The site on this cytidine deaminase from Bacillota asks a binder to satisfy acidic and basic side chains at close quarters. Glutamates and arginines lie among polar groups and a few nonpolar residues, spread over helices, strands and loops, and any charge or polar group that the binder buries needs a partner to replace the water it loses.

Target sequence: MNVNTIIEKEDIPVQELVRSALEARKKAYAPYSGYMVGAAVLTNELRIYTGCNIENASYSPSICAERTAVSKAVSEGKRRFKAIAVAGGPKGEEISQYAYPCGVCRQVLREFADPDEFIVIVARSGRDFKMHLLKELLPESFGPDNLKT

Starting binder, an 89-residue minibinder: VDDEYDVEYTPEYVTRRVMRAAKRAIKTAKKDKDMSIKEKVKTVISAIINLILNILQVAKDPKEREKIIKLAKILLPIVLKLAIKLLKQ

The predicted pose of the binder on its target:
């Protein structure tokens, strides 16, 4: 099943996801890199949770926007996700690149999503974004089903 | 397709989104044989509330937000009546 078919079938609110990610980006805490990222994740209940990247002076404790959004949703009892939008770029500039999730964030999404149906949206603006299935970005991935006997 | 994703939240647009989401939520709820009708109706109403909250999350203008809230107060009773009717069939 392709991305457009899934969007129609599942009633994915692409506009709200992209705009929520762009708004969340404005709230990023990125004093060290200046690279501001926002994310908006859609749950099976069709609720949108947002997050922004949160940098740390020691670097390794930094939390990406995707994990922030997922953590908020999971903390409210959500366990399954349908889509995520991500937008990122330097502070004070128009977004010129598609900010794809890093490998760690892709694996975090895999824990809570069907990679054959989960949509990843990477946006530069409300009118300029690309869409992928999670399986395209994390092929042959390890997931919860691999731990079942 | 791109023009569809950068649209104003007019009453016509919000109504269309709400009614589409309601019909989908009702269809999904009908498939669940373990839920009572009361639980199914709550699920449908929750989906619409989440849709409205998602829209309000991006609609920052106070006048636009007020219009969306006012419209939601009109649409929610309509969805409730529709859900009860269709889920009892």
């Amino acid at each position: 099943m392709n991305v457009n078919t899934i969007i129609e079938k599942e009633d994915i609110p692409v506009q709200e996801l992209v705009r929520s990610a762009l708004e969340a980006r404005k709230k990023a805490y990125a004093p060290y890199s200046g690279y501001m990222v926002g994310a908006a994740v859609l749950t099976n209940e069709l609720r949108i949770y947002t997050g922004c990247n949160i940098e740390n002076a020691s670097y390794s404790p930094s939390i990406c926007a995707e994990r922030t959004a997922v953590s908020k949703a999971v903390s409210e009892g959500k366990r399954r996700f349908k889509a995520i939008a991500v937008a990122g770029g330097p502070k004070g500039e128009e977004i010129s690149q598609y900010a794809y999730p890093c490998g760690v964030c892709r694996q975090v999404l895999r824990e809570f999503a069907d990679p054959d149906e989960f949509i990843v949206i990477v946006a530069r603006s409300g009118r300029d974004f690309k869409m992928h299935l999670l399986k395209e970005l994390l092929p042959e991935s390890f997931g919860p089903d691999n731990l079942k006997t | 397709v791109d023009d569809e994703y950068d649209v104003e939240y007019t009453p016509e647009y919000v109504t269309r989104r709400v009614m589409r989401a309601a019909k989908r939520a009702i269809k999904t709820a009908k498939k669940d044989k373990d839920m009572s009708i009361k639980e199914k109706v709550k699920t449908v109403i929750s989906a619409i509330i989440n849709l409205i909250l998602n829209i309000l999350q991006v609609a920052k203008d106070p006048k636009e937000r007020e219009k969306i809230i006012k419209l939601a107060k009109i649409l929610l009773p309509i969805v409730l009546k529709l859900a009860i009717k269709l889920l009892k069939q």

Every structure and outcome described here is computed, with nothing measured in the laboratory. In the starting complex, the binder's N-terminal loop runs past target R127, F129 and E16. Helix 1 faces target E8, D11, Q15 and E16, and helix 2 lies across target E16, R19, S20 and E45 to I48. Each mutant is compared with the template, the best design up to that point, and its mutations are discarded unless it becomes the new template. Target residues are labelled as such, and all others belong to the binder.

The first mutant combines V7L and Q57F. Loop residue V7 grazes target Q15 and R19, while Q57 in helix 2 hydrogen bonds to target S20. Applied to this binder, the pair is predicted to be detrimental to binding. The mutant has no reliable placement on the target. Phenylalanine cannot replace the glutamine's hydrogen bond, although the larger residue at position 7 may also contribute.

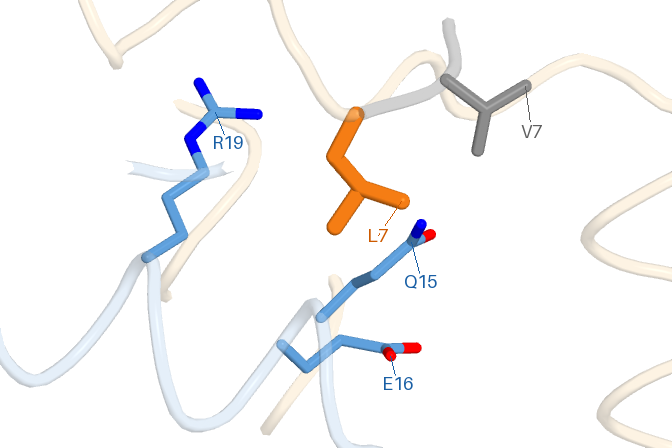
V7L beside target Q15, E16 and R19, with the old side chain gray, the new one orange and target residues blue. Here and below, any dashes link polar atoms that lie close in one sampled model; the text follows the consensus of the predictions, so the two can differ.

D2S and R17Q remove two charges, one from a loop residue that brushes target R127 and one from a helix 1 residue that forms a salt bridge with target E16. The predicted effect is that binding gets weaker. No dependable complex emerges. Loss of the salt bridge is a plausible cause, but the two mutations are not separated.

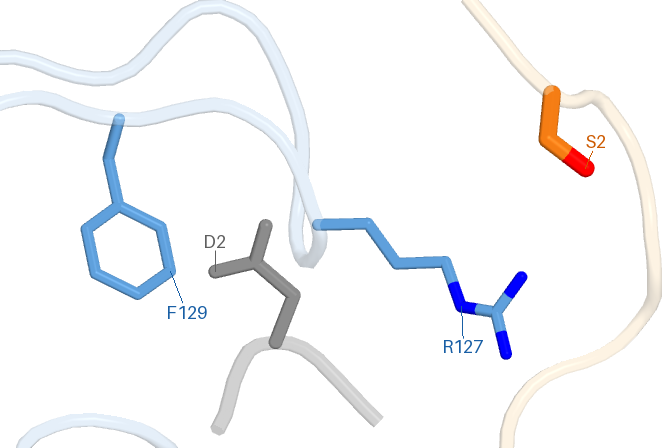
D2S near target R127 and F129, with the mutant laid onto the template's pose.

D6Y and R17W put aromatic rings in place of two charged groups. D6, in the loop, rests against target R127 and pairs with its charge, as R17 does with target E16. For this mutant, predicted binding is lower, and its position on the target is uncertain. Neither ring can form a salt bridge, so either substitution could be responsible.

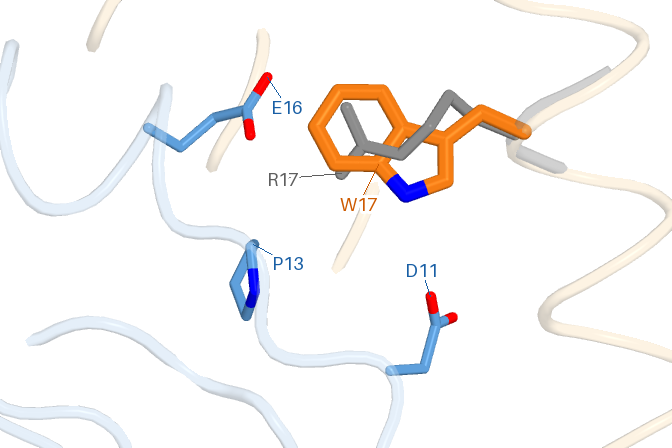
R17W near target D11, P13 and E16, with the mutant laid onto the template's pose.

Y9V shortens a loop residue that hydrogen bonds to target E16. The expected consequence is weakened binding, with no well-defined arrangement of the two chains. Valine has neither the reach nor the hydroxyl of tyrosine, and probably leaves the target carboxylate short of a donor.

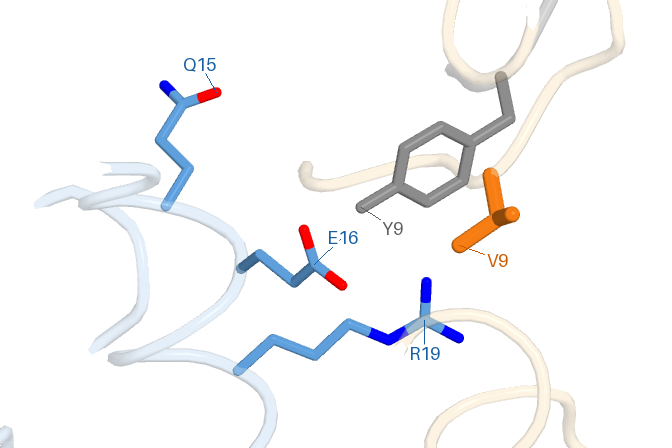
Y9V beside target Q15, E16 and R19.

I55P and Q57H both fall in helix 2, where I55 leans on target E16 and Q57 hydrogen bonds to target S20. Predicted affinity decreases relative to the template, and the new contacts cannot be assigned. Proline lacks the backbone NH that a helix uses and may distort this one, while histidine may not reproduce the glutamine's geometry.

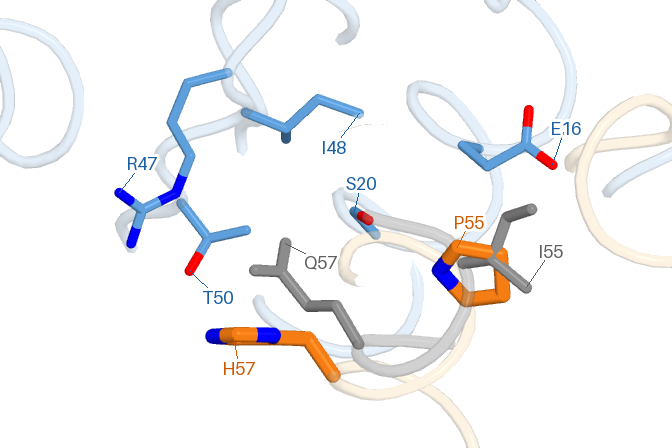
I55P and Q57H near target E16, S20, R47, I48 and T50, with the mutant laid onto the template's pose.

Y9E exchanges the tyrosine that bonds to target E16 for a flexible, charged side chain. Applied to this binder, it is predicted to impair binding, and the docking becomes unreliable. A carboxylate cannot ordinarily donate the hydrogen bond, and would be expected to repel the target glutamate.

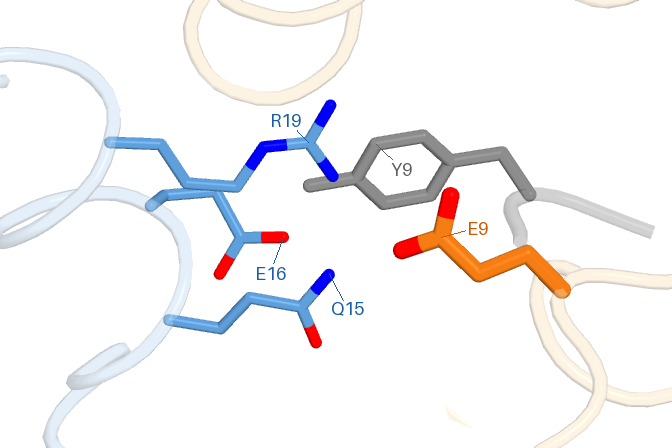
Y9E near target Q15, E16 and R19, with the mutant laid onto the template's pose.

Y9W keeps an aromatic ring at the same position, opposite target E16. The predicted effect is again weaker binding, without a settled complex. Tryptophan has a donor, but it sits at a different place on a larger ring. Together, the three substitutions suggest that this position needs tyrosine's particular shape and hydroxyl placement.

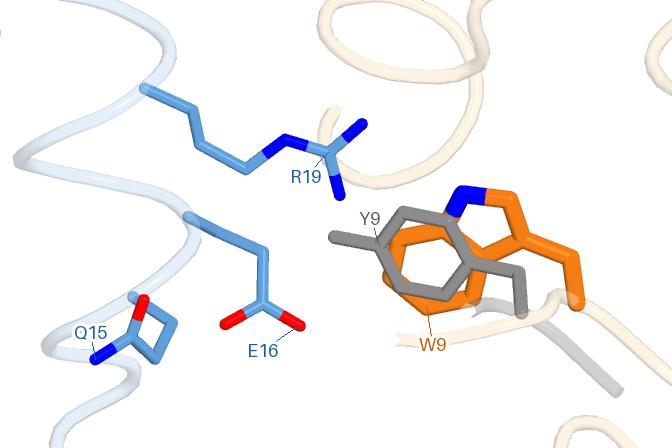
Y9W beside target Q15, E16 and R19.

Y13N and N54I alter two helices at once. Y13 in helix 1 hydrogen bonds to target Q15, and N54 in helix 2 lies against target I48 and bonds to the backbone of target L46 and I48. For this pair, predicted binding is roughly steady, and the template is kept. The binder docks differently, however, with I54 against target N4 and I7 and N13 making no lasting contact. The tie therefore does not show that the original interface tolerates either mutation.

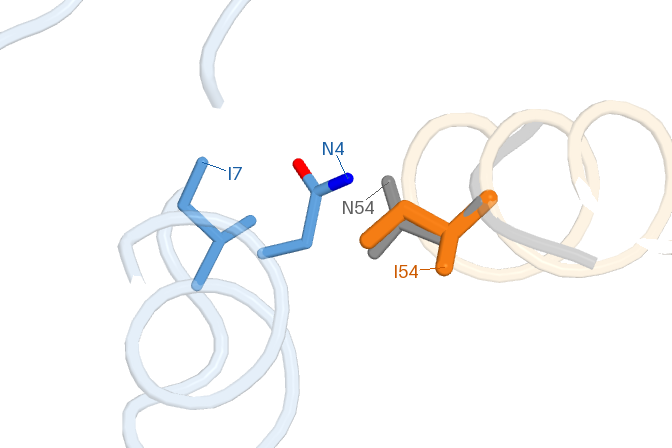
N54I beside target N4 and I7, with the template binder laid onto the new pose.

N50V and V58L lie along helix 2. N50 hydrogen bonds to the backbone of target E45 and contacts target R47, while V58 sits against target R19 and S20. The predicted consequence is weakened binding, and no trustworthy structure of the complex results. Valine cannot make the asparagine's side-chain bond and leucine may crowd the target helix, but their shares are unknown.

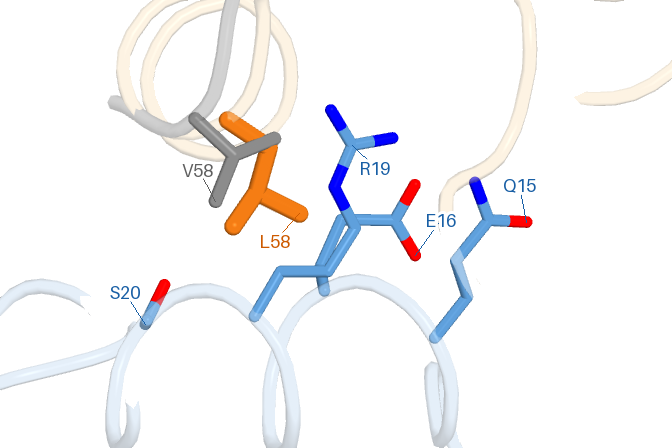
V58L near target Q15, E16, R19 and S20, with the mutant laid onto the template's pose.

E4Y changes a loop residue that has no consistent contact with the target. Predicted affinity increases greatly, and this mutant becomes the template. Y4 itself only skims target Q15, but D6 now meets target G126, and Y9 both lies against target Q15 and hydrogen bonds to it. The benefit thus seems indirect. Removing a negative charge from an acidic loop, or adding a ring, may help the loop settle onto the target.

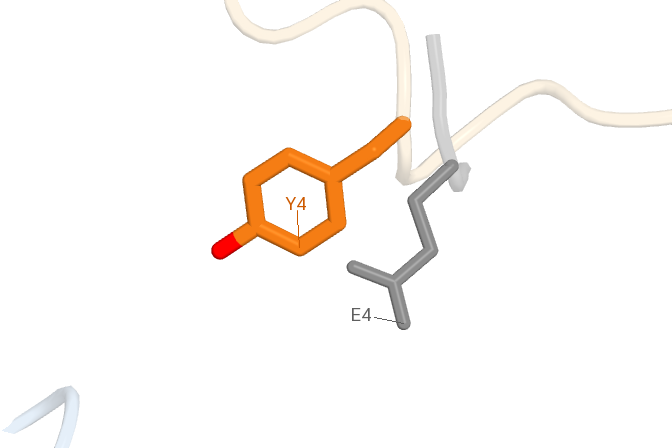
E4Y, with no target residue close enough to be drawn.

E64M changes a helix 3 residue that likewise makes no lasting target contact. Applied to this template, it is predicted to be strongly detrimental. M64 also stays clear of the target, yet the loop loses the contacts of Y5 with target F129 and D6 with target G126, along with the V7 backbone bond to target Q15. Local contacts do not explain this distant effect.

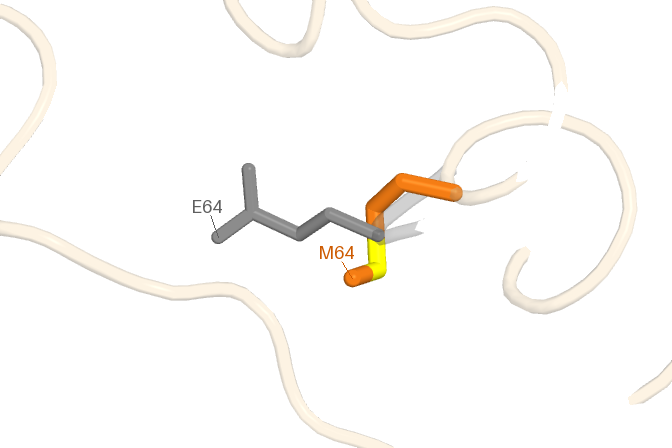
E64M, with no target residue near enough to be shown.

A21Q and V58A enlarge one side chain and trim another. A21 in helix 1 makes glancing contact with target D11, and V58 now rests on target E16, R19 and S20. The expected effect is that binding gets much weaker, and the binder cannot be placed with confidence. Glutamine may be too large at position 21, or alanine too small to cover the target helix at position 58.

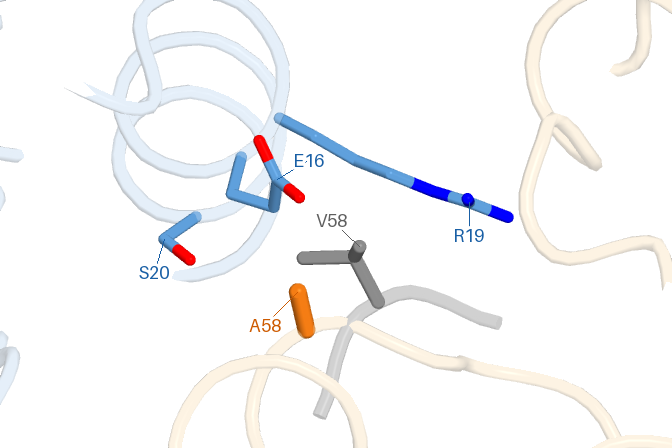
V58A beside target E16, R19 and S20.

V7Y enlarges a loop residue whose backbone, in this template, hydrogen bonds to target Q15 and R19. For this mutation, predicted binding is lower. Y7 keeps the bond to target Q15 but not the one to target R19, and D6 leaves target G126, although Y4 gains contact with target F129. The bulkier side chain probably shifts the loop, which would also fit the earlier result with V7L and Q57F.

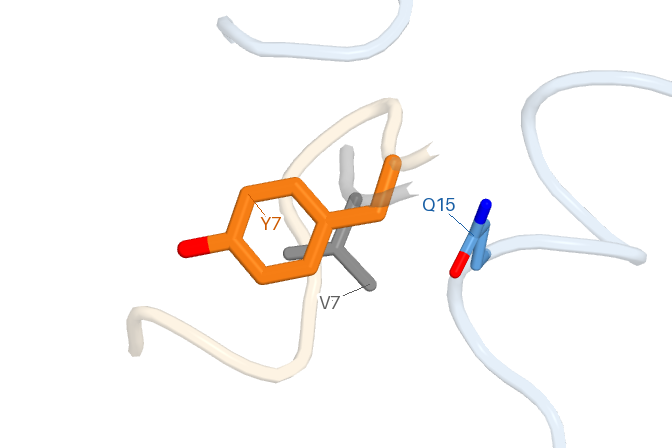
V7Y beside target Q15.

Y9E returns on the current template, paired with N54L. Y9 contacts and hydrogen bonds to both target Q15 and E16, while N54 touches target E16 and I48 and bonds to the backbone of target L46 and I48. The expected consequence is greatly weakened binding, with no credible docking. Both mutations remove hydrogen-bond donors, but Y9E was unfavorable alone on the starting design, so the cost of N54L cannot be judged.

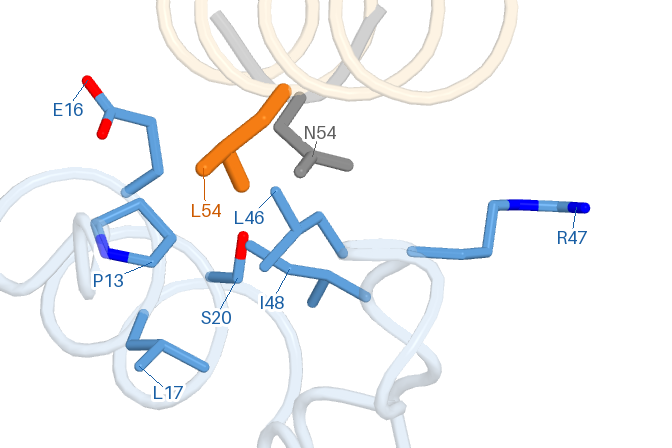
N54L near target P13, E16, L17, S20, L46, R47 and I48, with the mutant laid onto the template's pose.

Y13F removes only the hydroxyl from the helix 1 tyrosine that hydrogen bonds to target Q15. Predicted affinity decreases sharply against the template, and the complex is no longer well defined. The hydroxyl appears to matter in this arrangement, perhaps by giving the target amide a polar neighbor. The mutant carrying Y13N held level without that bond, but in a different binding mode.

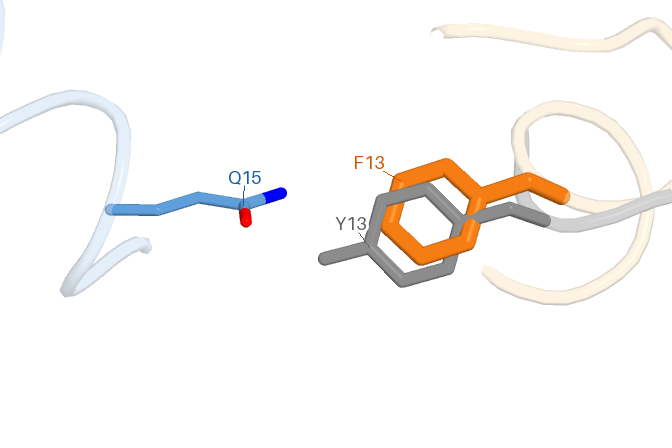
Y13F beside target Q15.

R24I replaces a helix 1 arginine that contacts target E8 and D11, forms salt bridges with both, and bonds to the backbone of target E8. Applied to this template, it is predicted to be beneficial, and it is carried forward. I24 simply rests against target D11, and the D6 backbone gains a hydrogen bond to target Q15. Meanwhile Y9 lies less closely against target Q15, Y13 loses its bond to that residue, and R20 loses its salt bridge with target E8. These contacts do not readily explain a gain. Exposed salt bridges may be worth little here, and a shorter side chain may let the binder reseat. The Y13 bond is evidently not required in every template.

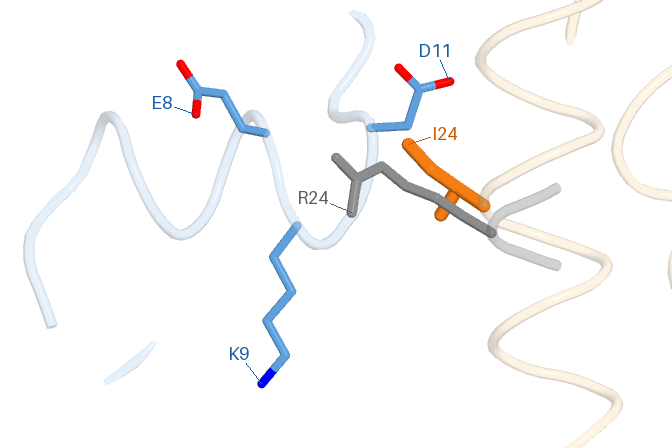
R24I beside target E8, K9 and D11.

R17Y changes, on its own, the helix 1 residue that forms a salt bridge with target E16. The predicted effect is much weaker binding, and the mutant finds no convincing position. Glutamine, tryptophan and tyrosine at position 17 all remove the positive charge, and this single mutation gives the clearest reason to infer that the salt bridge matters.

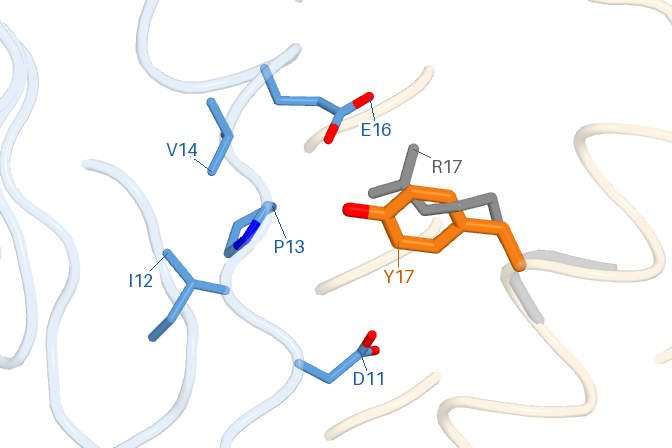
R17Y near target D11, I12, P13, V14 and E16, with the mutant laid onto the template's pose.

A21K puts a long, positively charged side chain where alanine just reaches target D11. For this mutation, predicted binding is far lower, and the interface is left unresolved. Although lysine could in principle pair with the aspartate, the result suggests too little room at this position, in keeping with the mutant that carried A21Q.

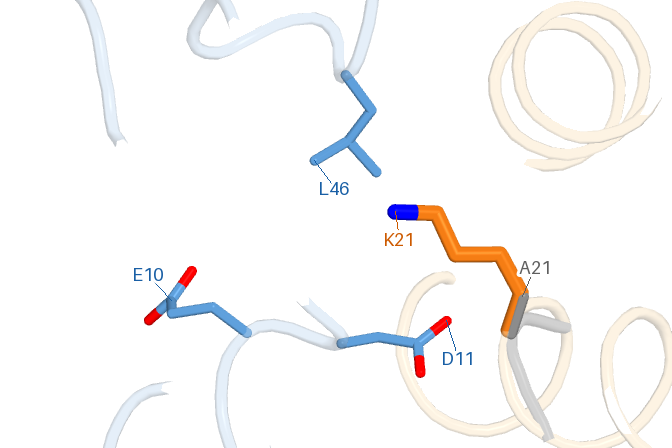
A21K near target E10, D11 and L46, with the mutant laid onto the template's pose.

D2Y is combined with R20K. Loop residue D2 has no persistent contact in this template, while R20 in helix 1 bonds to the backbone of target E8 and forms a salt bridge with target D11. The predicted consequence is strengthened binding, and both mutations are kept. Y2 lies against target F129 and M131 and makes a backbone-to-backbone hydrogen bond with target R127, which V1 now touches as well. K20 forms a salt bridge with target E8. A ring suits that nonpolar patch and plausibly anchors the end of the loop, but neither mutation is tested alone.

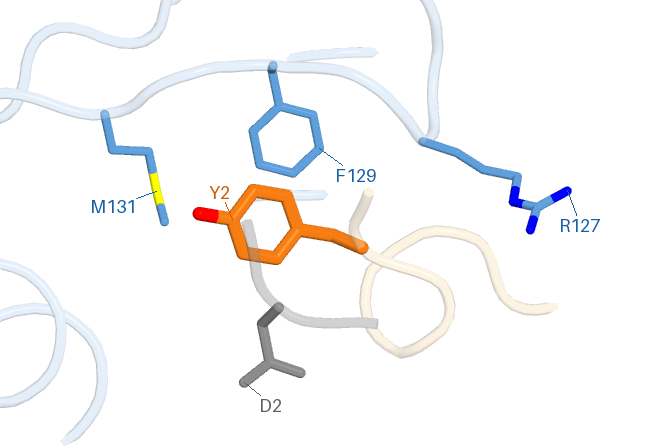
D2Y beside target R127, F129 and M131.

The best design overall carries D2Y, E4Y, R20K and R24I. Its interface is modelled with confidence, and its predicted binding is far better than that of the starting design.

Final sequence: VYDYYDVEYTPEYVTRRVMKAAKIAIKTAKKDKDMSIKEKVKTVISAIINLILNILQVAKDPKEREKIIKLAKILLPIVLKLAIKLLKQ

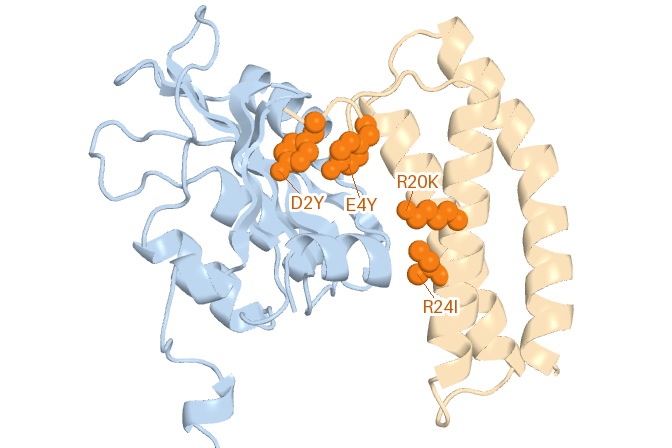
The whole final complex, with the target pale blue, the binder pale orange and the side chains that differ from the start as orange spheres.

The predictions favor a binder that surrounds target E16 with a positive charge from R17, a hydrogen bond from Y9, and close contact from N54 and I55. Single mutations support arginine at position 17 and tyrosine at position 9, as well as a small residue at position 21 and tyrosine over phenylalanine at position 13. Helix 2 supplies polar side chains where the target offers hydrogen bonds, with N50 and N54 along the backbone of target E45, L46 and I48 and Q57 at target S20, while V58 covers target R19 and S20. These preferences are less certain, since helix 2 is changed only in double mutants.

In the N-terminal loop, the predictions favor tyrosines at positions 2 and 5 against target F129 and its neighbors, and tyrosine over glutamate at position 4. D3 and D6 pair with target R127 and R19, respectively, and a compact V7 lets the backbone bond to target Q15 and R19. Near target E8 and D11, the preferred design has lysine at position 20 and isoleucine at position 24, so not every salt bridge needs preserving. The changes to avoid are loss of the charge or donor facing target E16, added bulk at positions 7 and 21, and probably proline in helix 2. Methionine at position 64 is also disfavored, even though that residue lies outside the modelled interface.